A phenylalanine, with a tyrosine one helical turn away and several glutamates nearby, is the landmark of this site on the target, a PoNi C-terminal domain-containing protein from an unclassified Cellvibrio. All structures and binding outcomes here come from computation, not measurement.

Target sequence: MRNEEYFNEAIKFTDEYISEEIEYINTTNPLKPLAAMKTSAGLCQITLDRLEFCYSRGDKIEKSKNYLIDLLKYREMQLHYADLLPKEEEKHRVEWERLGFSTYKETFTWLAFAVSAGASQEYLKKLFYLVDNTGLDILFDRIAVKLGDTDRPIGTKVLYAKPYQLLLDALEAKKEQQPMLMNKFMDAWYPACVKNGFYDTHNITNNFGYAGYWCFEAALVTLVFNLDDSGYRNHKYYPAALVHGD

Starting minibinder, 74 residues: MTRAEQINKAILEILFNGGDEHKILFPFKKLSPKEQIEFVEKNKDTIIKERGDDHSVNLLYRVIAKKAKRLAAQ

Predicted complex (target, then binder):
């Protein structure tokens, strides 16, 4: 774990990045839609990292509500500029809109923060509209249906079985088996995330790639489905404060 | 391995494994202006090939250009 000074500096960096990228969008003439779309996606990603840095610093979720509003706005900007792409560039939006492994993990993290913060049905409805990817992933679709997207078709499998099949297994398990499967999921979670370039990021000096190793996916499923977390609450990757408000 | 080589390796690992571009900016900003230019010039074609577009390379050039503008204003 890093100290408060590290997270203060990381948060300052995210605020500077956001300011610079908003300035880029507002002052570039002509602003190419593809560059604006990718910049908007970057704003989503850094704002989500800011939520994680604040969590790791020990901030209460109430302090993060404005950044959840901003995150939804930046995702709306991403869609707006994607819709403005010239025909020959339309193919590029797929790479930024589909649930690749990184965006899959990020979407679950976004939902974990939103649900923990008590996001309105209006907020969640807009989130599911902007993310879309309907019918592709059983975990995401079941979460969306449980959160009010009731007409959403539900996929038949997890997109990324390693590690997320274990999370589905835990969700579907009998109560007595559920803690073991949640612990097993979280044990598998960190190695699986290494392909996103986070492996040993705590060892790279002066790198803000480390936001804390938190399995927000476990918290999301716990919150959405009202699971009893007493048997896995103390797992080192489990973000208990997001669930219990401490 | 030198500090710069260590940083370069970390940046490339993030980019080649589908990581988010913003994750590389802090270590990239720790490189000297010469090291930043050398990194981008050496790796730009490979980054574009692996990422499927020039967004990451263009972001890094904006960082280089902004640093050069600040230094020229001193």
């Amino acid at each position: 774990m890093r100290n408060e000074e590290y997270f203060n500096e990381a948060i300052k960096f995210t605020d500077e990045y956001i300011s610079e990228e908003i300035e880029y969008i507002n002052t570039t003439n002509p602003l190419k839609p593809l560059a604006a779309m990718k910049t908007s996606a970057g704003l989503c990603q850094i704002t989500l990292d800011r939520l994680e840095f604040c969590y790791s610093r020990g901030d209460k979720i109430e302090k993060s509500k404005n950044y959840l509003i901003d995150l939804l706005k930046y995702r709306e900007m991403q869609l707006h500029y994607a819709d403005l792409l010239p025909k020959e560039e339309e193919k590029h939006r797929v790479e930024w809109e589909r649930l690749g492994f990184s965006t899959y993990k990020e979407t679950f993290t976004w939902l974990a923060f939103a649900v923990s913060a008590g996001a309105s049905q209006e907020y969640l409805k807009k989130l599911f509209y902007l993310v879309d990817n309907t019918g592709l992933d059983i975990l995401f679709d079941r979460i969306a249906v449980k959160l009010g997207d009731t007409d959403r078709p539900i996929g038949t499998k997890v997109l990324y079985a390693k590690p997320y099949q274990l999370l589905l297994d835990a969700l579907e398990a009998k109560k007595e088996q559920q803690p073991m499967l949640m612990n097993k999921f979280m044990d598998a979670w960190y190695p699986a995330c290494v392909k996103n370039g986070f492996y040993d990021t705590h060892n790279i000096t002066n790198n803000f790639g480390y936001a804390g190793y938190w399995c927000f996916e476990a918290a999301l499923v716990t919150l959405v489905f009202n699971l009893d977390d007493s048997g896995y609450r103390n797992h080192k990757y489990y973000p208990a404060a997001l669930v219990h408000g401490d | 391995m030198t500090r710069a080589e260590q940083i370069n390796k970390a940046i490339l690992e993030i980019l080649f494994n589908g990581g988010d571009e913003h994750k590389i900016l802090f270590p990239f900003k720790k490189l000297s202006p010469k090291e930043q230019i050398e990194f981008v010039e050496k790796n730009k074609d490979t980054i574009i090939k692996e990422r499927g577009d020039d967004h990451s390379v263009n972001l890094l050039y904006r960082v280089i250009a902004k640093k050069a503008k600040r230094l020229a204003a001193q």

Each candidate changes the incumbent, the best binder so far.

## Candidate 1: L25V

L25 lies in the binder's second helix, and its contacts are unknown because the starting design cannot be placed reliably on the target. What does L25V do?

The candidate is predicted to bind better and becomes the incumbent. V25 rests against target Y17, so the shorter side chain may fit beside the ring more easily than leucine.

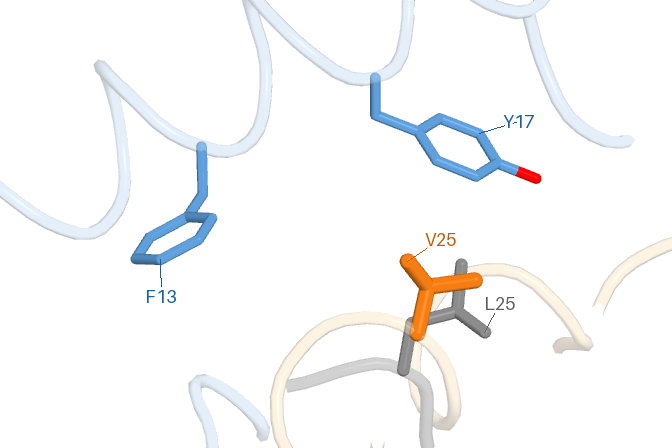
L25V with target F13 and Y17, showing the old side chain in gray, the new one in orange and target residues in blue. Each close-up shows one of several predicted models, with close polar atoms joined by dashes; a bond that most other predictions lack is treated as absent in the text.

## Candidate 2: I7T+R62Y

Binder I7, in the first helix, touches target N206. R62, in the fourth, forms a salt bridge with target E21 and lies against Y24. How does I7T+R62Y fare?

It is predicted to bind far worse and has no dependable placement. Losing the charge pair is a plausible cause, but the two changes cannot be separated here.

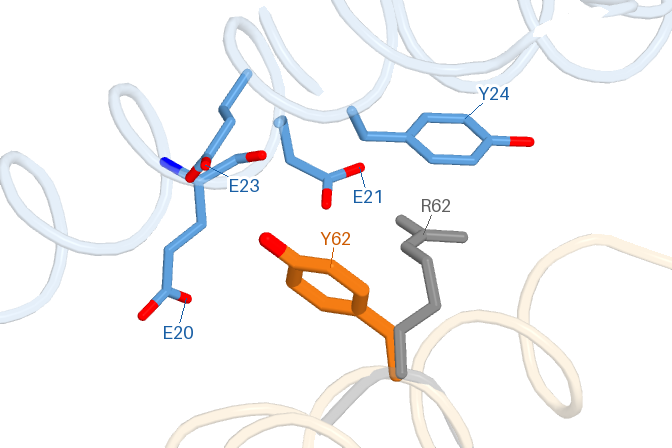
R62Y overlaid on the incumbent's complex, with target E20, E21, E23 and Y24.

## Candidate 3: K66R

In the binder's fourth helix, K66 leans on target E20 and pairs with E23. Does K66R, which keeps the charge, make a difference?

Yes: the candidate is predicted to bind better, and R66 is carried forward. It forms salt bridges with target E20 and E21, packs against E20 and hydrogen-bonds to that residue's backbone. Binder L59 also gains contact with target Y17. Arginine's broad guanidinium group probably engages this acidic cluster more fully than lysine's amine.

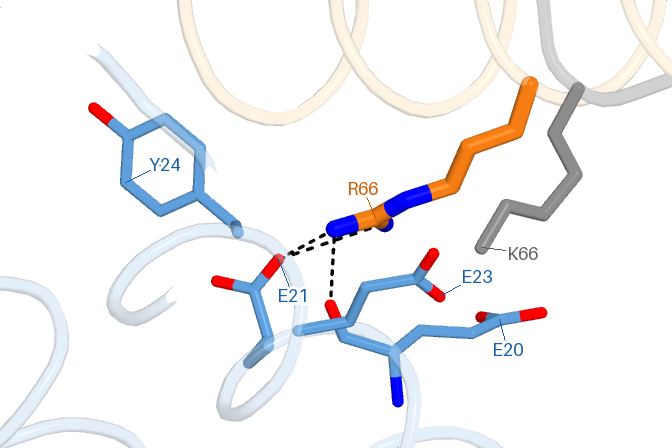
K66R beside target E20, E21, E23 and Y24.

## Candidate 4: Q6R+R66H

Binder Q6, in the first helix, only grazes target N206, while R66 holds target E20 and E21. What follows from Q6R+R66H?

This pair is predicted to bind far worse, and no reliable complex emerges. Histidine is shorter and mostly neutral, so it probably cannot sustain the salt bridges, though Q6R may share the blame.

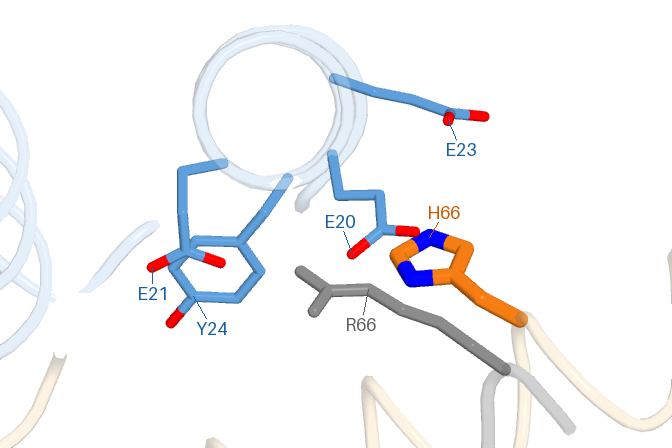
R66H with target E20, E21, E23 and Y24.

## Candidate 5: H55N

H55, in the binder's fourth helix, sits against target K38. What is the effect of H55N?

The candidate is predicted to bind worse, so the incumbent stays. N55 still touches target K38, and binder K30 picks up target N206. These contacts do not explain the decline.

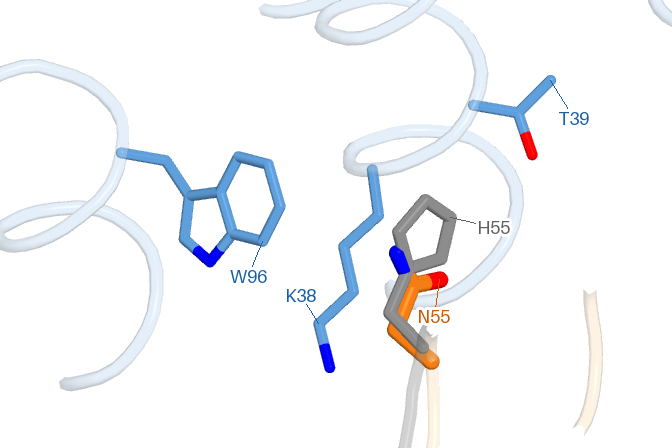
H55N near target K38, T39 and W96.

## Candidate 6: L59K

Binder L59, also in the fourth helix, packs against target Y17. What happens with L59K?

With lysine there, the design is predicted to bind far worse, and its position becomes uncertain. A charged amine is probably a poor substitute for leucine's nonpolar surface against the ring, even with glutamates nearby.

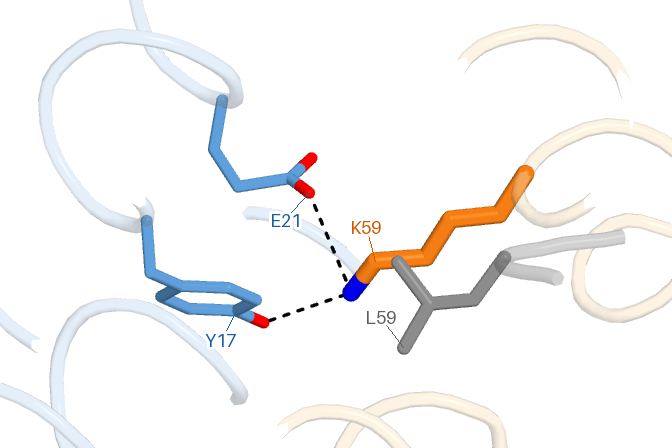
L59K with target Y17 and E21.

## Candidate 7: P27L

P27 lies within the binder's second helix and touches N207 in a target loop. Leucine generally suits helices better than proline, so how does P27L compare?

It is predicted to bind far worse, with no trustworthy arrangement on the target. Proline may shape the helix to meet the loop, or leucine may be too bulky for the space.

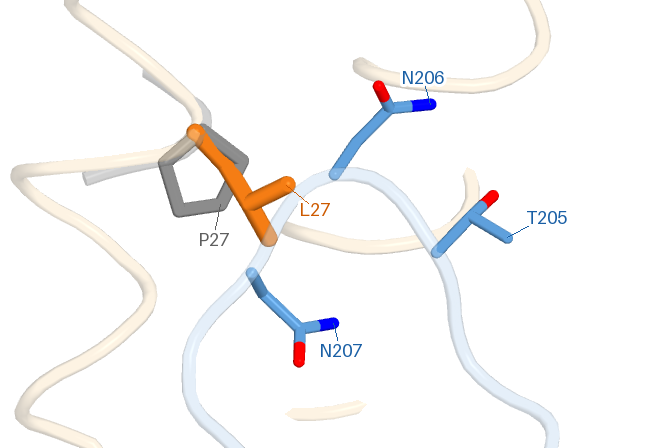
P27L superimposed on the incumbent's complex, near target T205, N206 and N207.

## Candidate 8: E21D+H55N

The binder's own E21, in its second helix, brushes target W96, and H55 rests on target K38. What comes of E21D+H55N?

The combination is predicted to bind better, and both changes enter the incumbent. D21 still only skims target W96, while N55 touches both K38 and W96. Since H55N alone is unfavorable, E21D appears to make the difference, perhaps by letting N55 settle against the tryptophan. E21D by itself is untested.

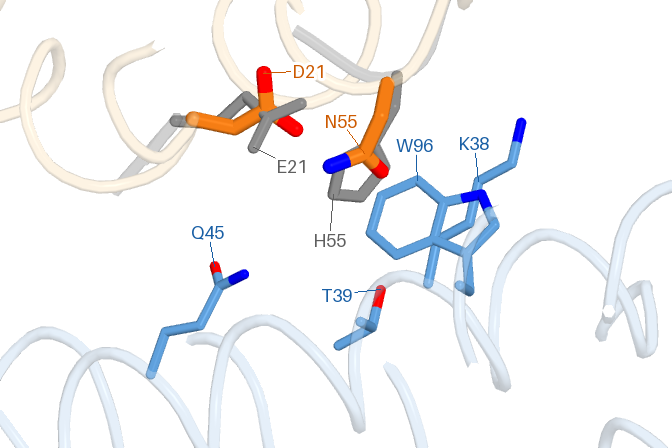
E21D+H55N with target K38, T39, Q45 and W96.

## Candidate 9: D20P

D20, in the loop before the binder's second helix, touches target Q45 but sits near the like charges of target D49 and E106. How does D20P turn out?

The candidate is predicted to bind far worse and cannot be placed with confidence. Any relief from repulsion seems outweighed, perhaps because proline constrains the loop or removes a useful polar group.

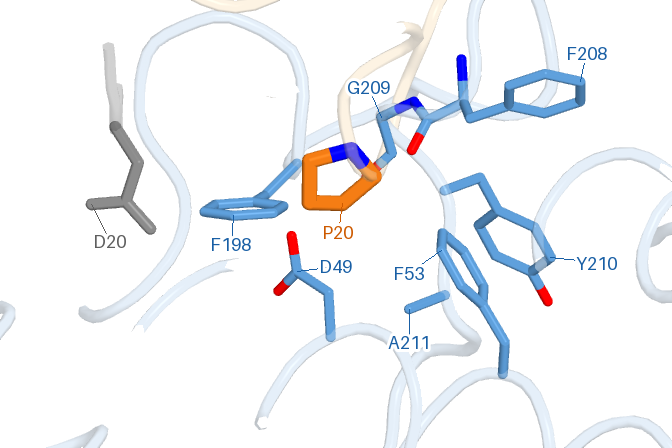
D20P overlaid on the incumbent's complex, with target residues including D49, F198 and F208.

## Candidate 10: R62F

Binder R62 pairs with target E21 and lies along Y24. What does an aromatic ring do here when R62F is the only change?

This design is predicted to bind far worse, and it lacks a well-defined complex. Phenylalanine could in principle pack against tyrosine, but it cannot form the salt bridge, which suggests that the charge matters.

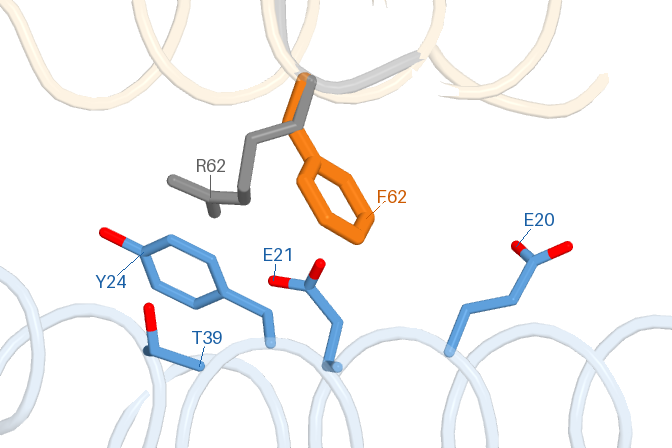
R62F laid over the incumbent's complex, with target E20, E21, Y24 and T39.

## Candidate 11: F26D

From the binder's second helix, F26 contacts target F13 and the loop residues N206, N207 and F208. Where does F26D leave the design?

It is predicted to bind far worse, with no dependable position on the target. Aspartate probably leaves a gap among the aromatic rings and puts a charge where shedding water is costly.

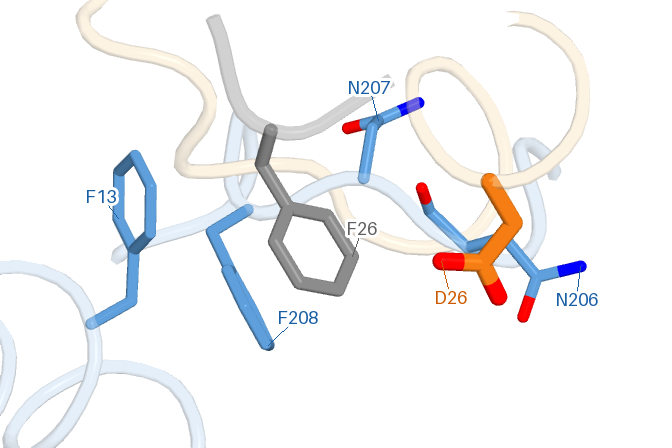
F26D superimposed on the incumbent's complex, among target F13, N206, N207 and F208.

## Candidate 12: V25I

Binder V25 now touches both F13 and Y17 of the target. What does the extra carbon of V25I do?

The isoleucine version is predicted to bind worse. I25 meets the same rings, binder K23 gains a salt bridge with target D49, and binder D20 is no longer close to that acid, so the contacts do not account for the result. Together with the starting leucine, it suggests a preference for a compact side chain.

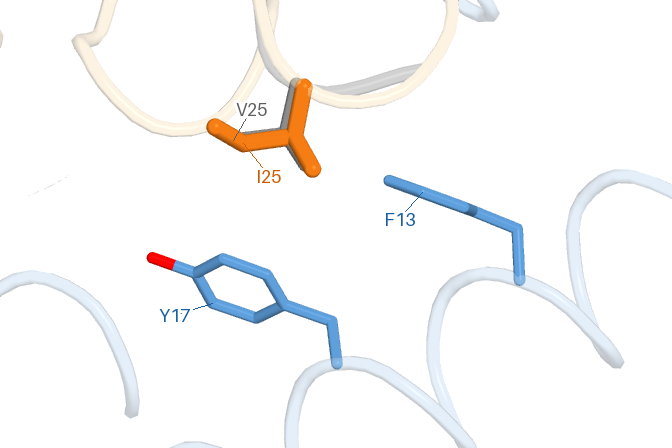
V25I beside target F13 and Y17.

## Candidate 13: R62N

R62N puts a small polar residue in place of the binder arginine that contacts target E21 and Y24. How does it compare with the incumbent?

The candidate is predicted to bind far worse, and its placement is unreliable. Asparagine, phenylalanine and tyrosine all lack a positive charge, so this position likely needs that charge on a long side chain.

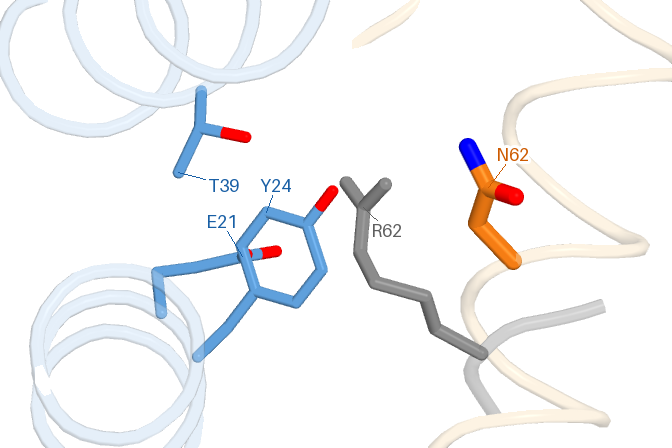
R62N with target E21, Y24 and T39.

## Candidate 14: L15M+D53N

Binder L15, in the first helix, has no lasting contact with the target, while loop residue D53 forms a salt bridge with target K38. What results from L15M+D53N?

The pair is predicted to bind far worse. The binder shifts, its D20 moves away from target D49, and neither new residue keeps a steady hold on the target. The lost salt bridge is the likelier cause, although an effect of L15M on the fold cannot be excluded.

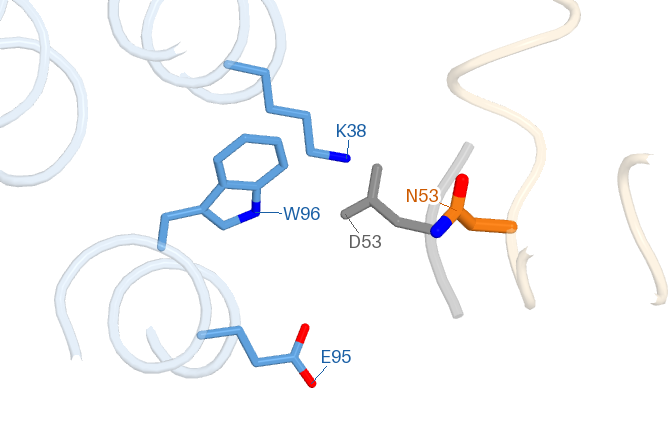
D53N near target K38, E95 and W96.

## Candidate 15: E13R

E13, in the binder's first helix, makes no persistent contact with the target. Does reversing its charge with E13R matter?

It does: the candidate is predicted to bind better and takes over as incumbent. R13 has no steady partner either, but binder A10 now meets target F208, binder H22 meets target F13, and binder P27 trades target N207 for F208. The effect seems indirect, perhaps through a better charge match with a largely acidic site.

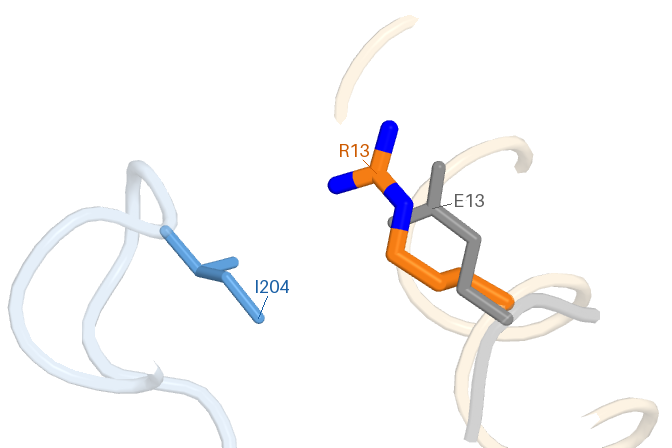
E13R with target I204.

## Candidate 16: F26Y

In this incumbent, binder F26 packs only against target F13. What does adding a hydroxyl through F26Y do?

The candidate is predicted to bind worse, so F26 stays. Y26 touches target F13, N206, N207 and F208, and the binder shifts. Its P27 regains target N207 and its R66 pairs with target E21, but its A10 leaves target F208, its H22 leaves target F13, and its D20 loses a hydrogen bond to target Q45. Accommodating the hydroxyl may cost more elsewhere than it gains locally.

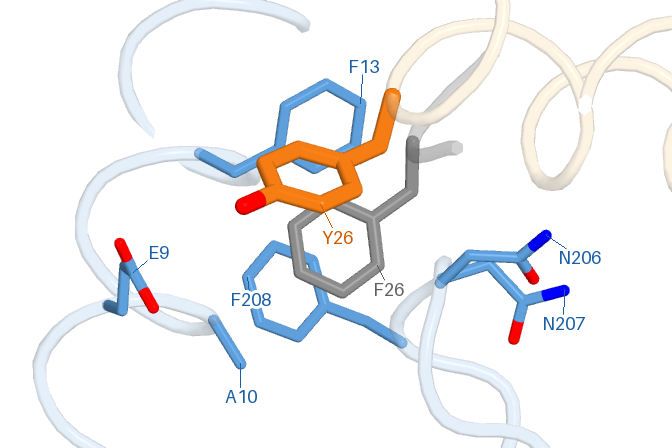
F26Y among target E9, A10, F13, N206, N207 and F208.

## What this target wants

The best design is candidate 15, which carries E13R+E21D+L25V+H55N+K66R. It is predicted to bind far better than the start, with a confidently modelled interface.

Final sequence: MTRAEQINKAILRILFNGGDDHKIVFPFKKLSPKEQIEFVEKNKDTIIKERGDDNSVNLLYRVIARKAKRLAAQ

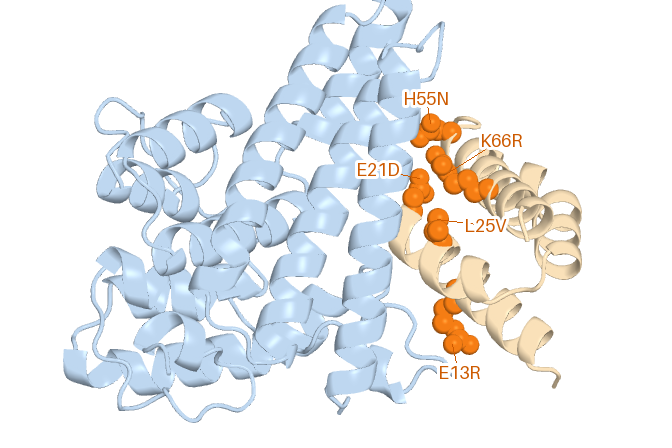
The final complex, with the target pale blue, the binder pale orange and side chains that differ from the start as orange spheres.

The predictions favor closely fitted packing around the target's F13, Y17 and F208. On the binder, that means a compact valine at 25, phenylalanine at 26, proline at 27 and leucine at 59. Binder A10 and H22 join this packing, and H22 hydrogen-bonds to target D49, though neither position is varied here.

Around that patch, the predictions favor complementary charges. Binder R62 pairs with target E21, binder R66 holds target E20 and, in the final complex, E23, and binder D53 pairs with target K38. Binder K29 reaches target E16 and E20, and binder K30 reaches target E9, both untested. Arginine at binder position 13 and the pairing of D21 with N55 are also favored, for less clear reasons.

The predictions argue against larger side chains at binder positions 25 to 27, charges at 26 or 59, proline at 20 and a neutral residue at 62. Neutralizing 53 or 66 also looks unfavorable, although that evidence comes only from paired changes.